A glutamate on an exposed strand marks this site on a Bacteroidota extradiol dioxygenase, lying between an arginine-bearing helix and a run of hydrophobic side chains.

The target sequence was: MATNIPKQYNRIMPYLILKDARDFLRFMERVFDAQEQLIVPGENGGIMHGELRIGDDTVIMFAEASDQFTVMNAGLYIHVEDADTTYEKALQAGAKTVPGQEPSDKDYGRTCGVKDPFGNTWWITAVSQ

The starting binder was this antibody Fv: VH: QVQLQESGPGLVKPSETLSLTCTVSGFSKPRYLDHWVRQAPGKGLEWLGVIFNEEVKFYNTPFTSRLTISVDTSKNQFSLKLSSVTAADTAVYYCARTEGSAAKHWGQGTLVTVSS VL: EIVLTQSPDFQSVTPKEKVTITCRASQSVDDYLHWYQQKPDQSPKLLIKHANKLESGIPSRFSGSGSGTDFTLTINSLEAEDAATYYCQQTYSPPFTFGQGTKLEIK

Nothing here was measured: the structures and binding outcomes alike are predictions. Numbering runs sequentially along each chain rather than following an antibody scheme, and "the parent sequence" means the best design at that point.

In trial 1, there was reason to expect that heavy-chain Lys29His made binding stronger. Both side chains at this CDR-H1 position rested against target Gln8. Elsewhere, light-chain Tyr32 settled against target Glu36, while heavy-chain Arg31 left target Leu38. These shifts did not clearly explain the gain, but the edit was carried forward.

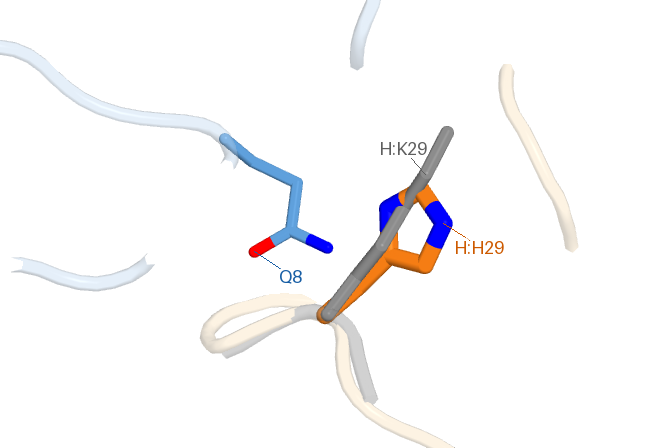
Heavy-chain Lys29His beside target Gln8, with the old side chain gray, the new one orange and target residues blue. Each close-up shows one of several predicted models, with close polar atoms joined by dashes; the text follows the consensus of the predictions, so the two can differ.

In trial 2, heavy-chain Arg31Met was predicted to be a strongly affinity-reducing change. Arginine had hydrogen-bonded to target Tyr9 and lain against both Tyr9 and His49. Methionine, which has no side-chain donor, kept only His49, and heavy-chain Phe58 lost target Gly42. Losing Tyr9 may have mattered in this background. The edit was dropped.

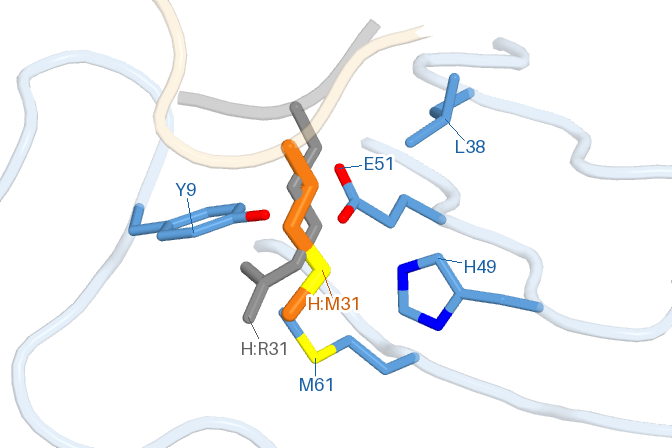
Heavy-chain Arg31Met among target Tyr9, Leu38 and His49.

Trial 3 paired heavy-chain His29Lys and Arg31Tyr, and the computed outcome was a loss of binding. The lysine formed a salt bridge with target Glu51, and the tyrosine contacted target Tyr9, His49 and Met61 without arginine's hydrogen bond. Undoing the first edit could have contributed, so tyrosine alone could not be blamed. Neither edit was kept.

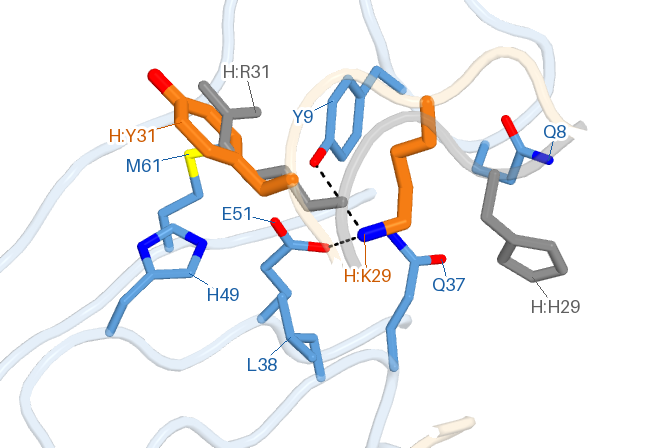
Heavy-chain Arg31Tyr and His29Lys with target Gln8, Tyr9, His49, Glu51 and Met61.

In trial 4, heavy-chain Pro30Asp and Leu33Asn with light-chain Asp30Ser and Lys53Arg made the binder inferior to the parent sequence in predicted binding. The proline had fitted against target Pro6, Gln8 and Tyr9, and the leucine against target Val40; their polar replacements hardly reached the surface. Serine gave up the salt bridge to target Arg26. The new arginine paired with target Glu29 but also approached the like charge of Arg26. Lost nonpolar contact and poorer charge matching were both plausible causes, and the set was discarded.

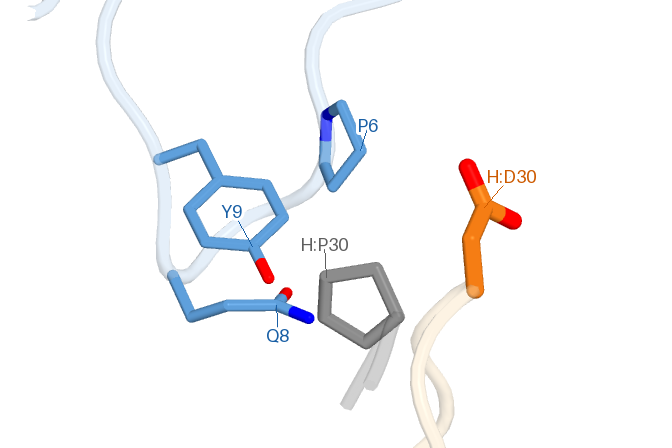
Heavy-chain Pro30Asp next to target Pro6, Gln8 and Tyr9.

Following heavy-chain Pro30Tyr and Phe52Met in trial 5, the modelled complex showed impaired binding. Tyrosine retained target Pro6 and Tyr9 and added a backbone hydrogen bond with Gln8, but neighboring heavy-chain His29 and Arg31 lost contacts, suggesting that the larger ring disturbed the loop. In CDR-H2, methionine only grazed target Val40, which phenylalanine had covered. The parent sequence stayed.

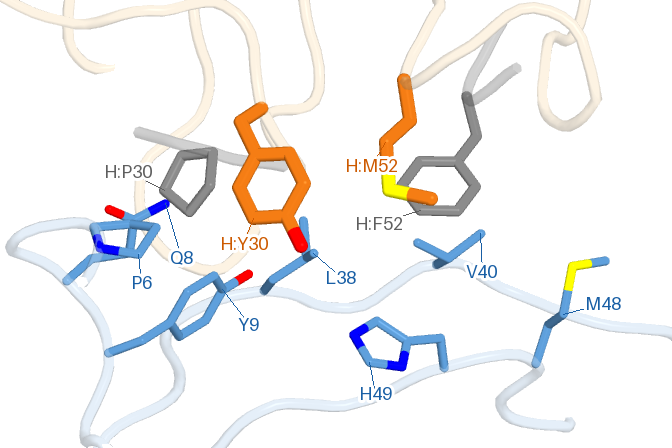
Heavy-chain Pro30Tyr and Phe52Met with target Pro6, Gln8, Tyr9 and Val40.

Carrying heavy-chain Ser28Tyr and light-chain Asp31Trp, Lys53His and Tyr92Asp, the trial 6 binder was severely impaired in predicted binding. In the parent sequence, the serine hydrogen-bonded to target Gln8, the aspartate paired with target Arg26, and the tyrosine lay along target Arg22. The variant could not be placed reliably on the target, so its contacts offered no explanation. All the edits were rejected.

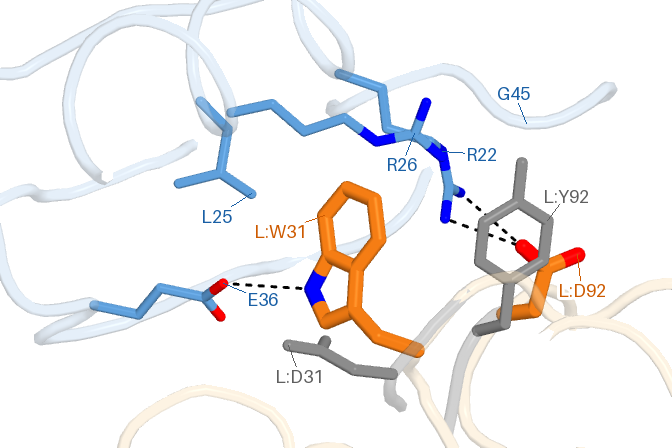
Light-chain Tyr92Asp and Asp31Trp with target Arg22, Arg26 and Glu36.

In trial 7, heavy-chain Arg31Ile with light-chain Pro94Met was expected to strengthen binding. Isoleucine stayed against target Tyr9 and His49 without the hydrogen bond. In CDR-L3, proline had contacted only target Pro41, whereas methionine extended along Pro41, Gly42 and Glu43 and made a backbone-to-backbone hydrogen bond with Gly42. Replacing proline frees a backbone NH, which may have helped, although neither edit was tested alone. Both were carried forward.

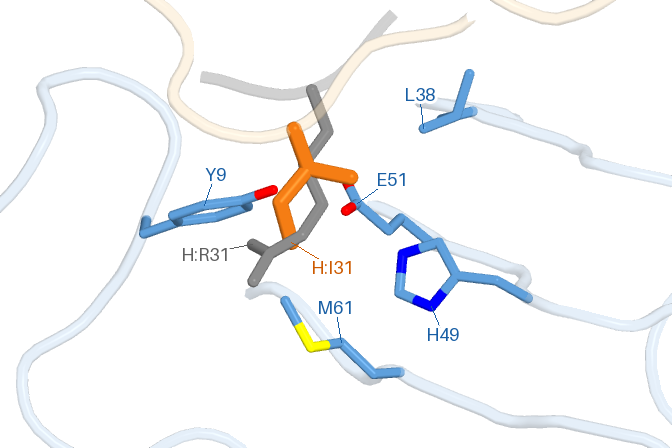
Heavy-chain Arg31Ile among target Tyr9, His49 and Met61.

Trial 8 combined heavy-chain Tyr32Thr and Val56Thr with light-chain Ser93Ala and Phe96Leu, a change computed to enhance affinity. Heavy-chain Thr56 kept valine's contact with target Met48, while the other new side chains merely brushed the target, leucine loosening phenylalanine's hold on target Pro41. Meanwhile, heavy-chain Thr98 met target Leu38 and light-chain Tyr32 gained a hydrogen bond to target Arg22, so the benefit may have been indirect. The whole set entered the parent sequence.

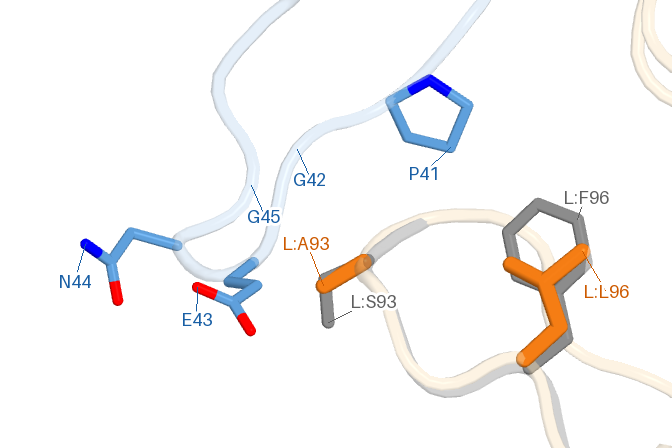
Light-chain Ser93Ala and Phe96Leu beside the target loop from Pro41 to Gly45.

The predicted outcome of trial 9, heavy-chain His29Gln, was no real change in binding. Histidine by then hydrogen-bonded to target Gln8, which the new glutamine only skimmed. That bond apparently contributed little, and histidine was retained.

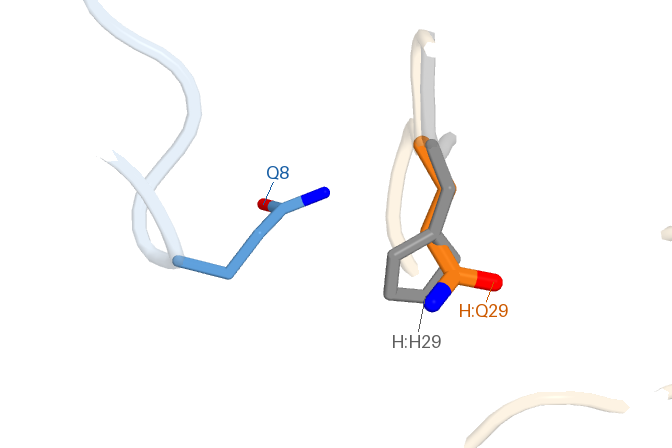
Heavy-chain His29Gln beside target Gln8.

In trial 10, heavy-chain Gly100Ile with light-chain Tyr92Glu left the binder far inferior to the parent sequence in modelled binding. The CDR-H3 glycine had hydrogen-bonded, backbone to backbone, with target Gln37 and Ile39. Isoleucine touched Gln37 without those bonds, and heavy-chain Ser101 lost its bond to target Glu36. A branched side chain plausibly kept the loop from pairing with the strand. Glutamate gained a salt bridge to target Arg22 but surrendered tyrosine's packing against Arg22 and Gly45, so either edit could have hurt. Both were dropped.

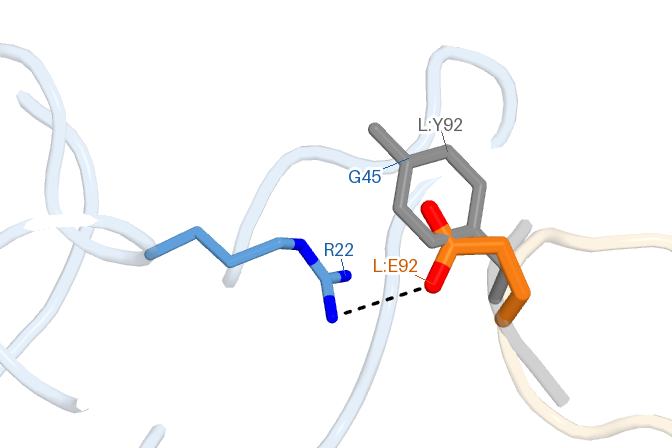
Light-chain Tyr92Glu with target Arg22 and Gly45.

Following heavy-chain Ile31Arg in trial 11, the complex showed essentially unchanged predicted binding. Isoleucine had leaned on target His49; arginine leaned on Tyr9 instead. The tie suggested that light-chain Pro94Met had supplied the gain in trial 7, though the background had since changed. Isoleucine stayed.

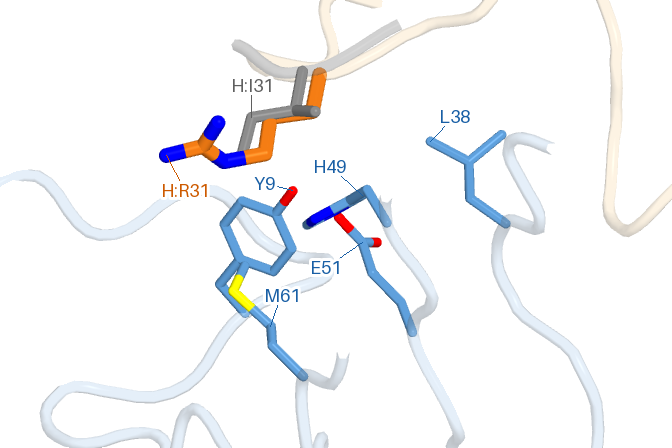
Heavy-chain Ile31Arg among target Tyr9, His49 and Glu51.

Carrying heavy-chain Ile31Val, the trial 12 binder was computed to bind about as well as the parent sequence. Valine preserved the contact with target His49, so isoleucine's extra carbon seemed dispensable. The edit was not adopted.

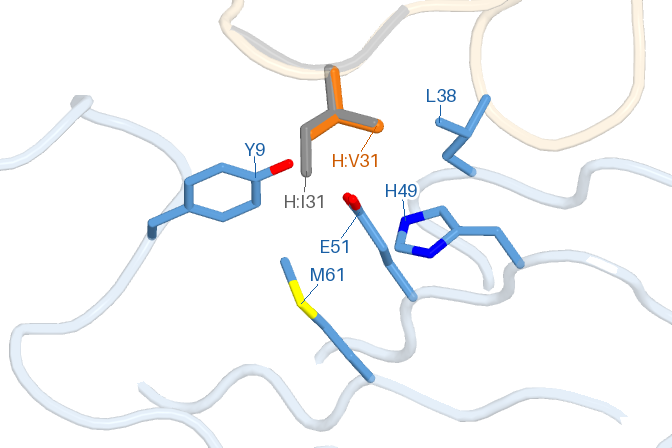
Heavy-chain Ile31Val near target Tyr9, Leu38 and His49.

In trial 13, there was reason to expect that heavy-chain Phe27Ile, Leu33Asp and Glu99Ile with light-chain Tyr32Thr made binding much weaker. Phenylalanine's contacts with target Lys7 and Gln8 vanished, and aspartate abandoned target Val40, a poor partner for a charge. Heavy-chain position 99 remained peripheral. Threonine kept the hydrogen bond to target Arg22 but lost the one to Glu36, along with the ring's packing against both. The damage could not be assigned to one edit, and none was kept.

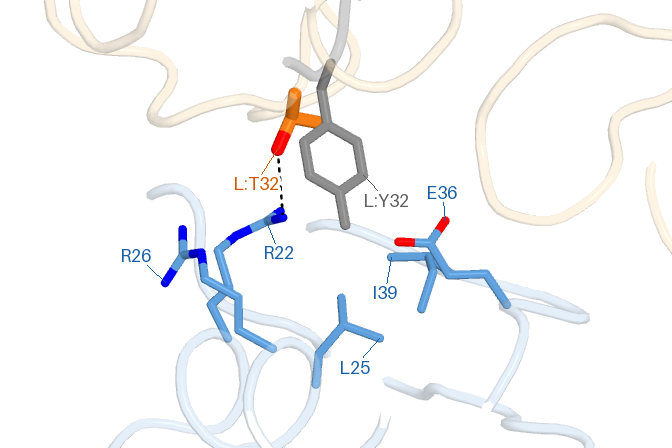
Light-chain Tyr32Thr with target Arg22, Glu36 and Ile39.

In trial 14, heavy-chain Ile31Arg with Thr32Pro was predicted to be affinity-neutral. Arginine again exchanged target His49 for Tyr9, and proline lost threonine's faint contact with target Leu38. Heavy-chain His29 switched its hydrogen bond from target Gln8 to Glu51. Given trial 11, proline appeared tolerated, but the parent sequence stood.

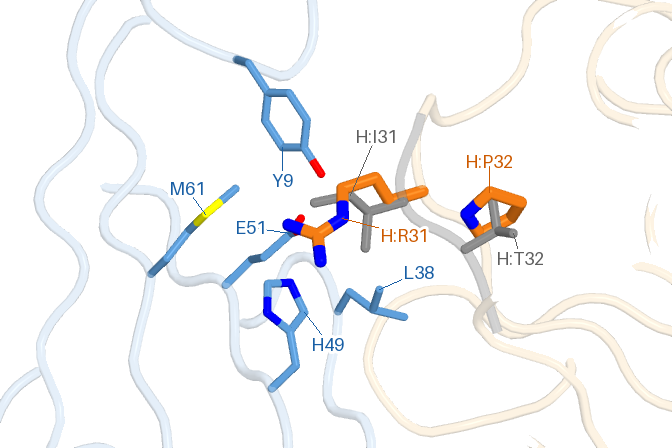
Heavy-chain Ile31Arg and Thr32Pro with target Tyr9, Leu38, His49 and Glu51.

The best design was that of trial 8, predicted to bind far better than the start. It carried heavy-chain Lys29His, Arg31Ile, Tyr32Thr and Val56Thr, plus light-chain Ser93Ala, Pro94Met and Phe96Leu.

Its sequence was: VH: QVQLQESGPGLVKPSETLSLTCTVSGFSHPITLDHWVRQAPGKGLEWLGVIFNEETKFYNTPFTSRLTISVDTSKNQFSLKLSSVTAADTAVYYCARTEGSAAKHWGQGTLVTVSS VL: EIVLTQSPDFQSVTPKEKVTITCRASQSVDDYLHWYQQKPDQSPKLLIKHANKLESGIPSRFSGSGSGTDFTLTINSLEAEDAATYYCQQTYAMPLTFGQGTKLEIK

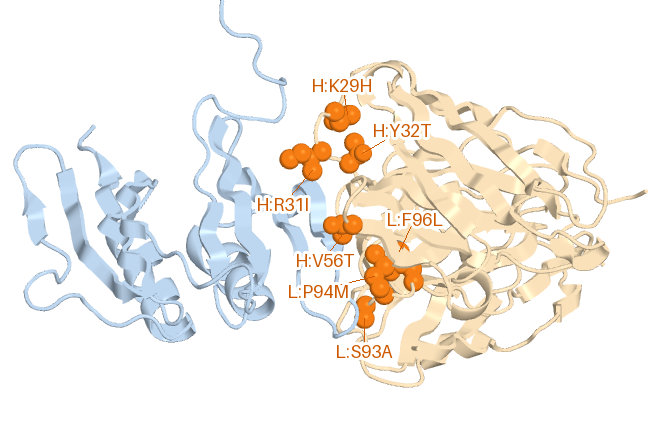
The whole final complex, with the target pale blue, the binder pale orange and side chains that differ from the start as orange spheres.

Along the target's strand, the predictions favored a close backbone approach by heavy-chain Gly100, with heavy-chain Ser101 and light-chain Tyr32 and His50 hydrogen-bonding to target Glu36. At the helix, they favored aspartates at light-chain 30 and 31 facing target Arg26, and tyrosines at light-chain 32 and 92 against target Arg22. Light-chain Met94 suited the target loop around Gly42. Nonpolar heavy-chain residues completed the modelled interface, with Leu33 and Phe52 over target Val40, and Phe27 and Pro30 along target Pro6 to Tyr9.

Heavy-chain position 31 accepted isoleucine, valine or arginine, although methionine fared badly in an earlier background. The changes to avoid, judging only from combined edits, were polar replacements at the nonpolar positions, bulk at heavy-chain Gly100, and removal of the light-chain aspartates or tyrosine rings. No variant that gained a new salt bridge came out ahead in the predictions.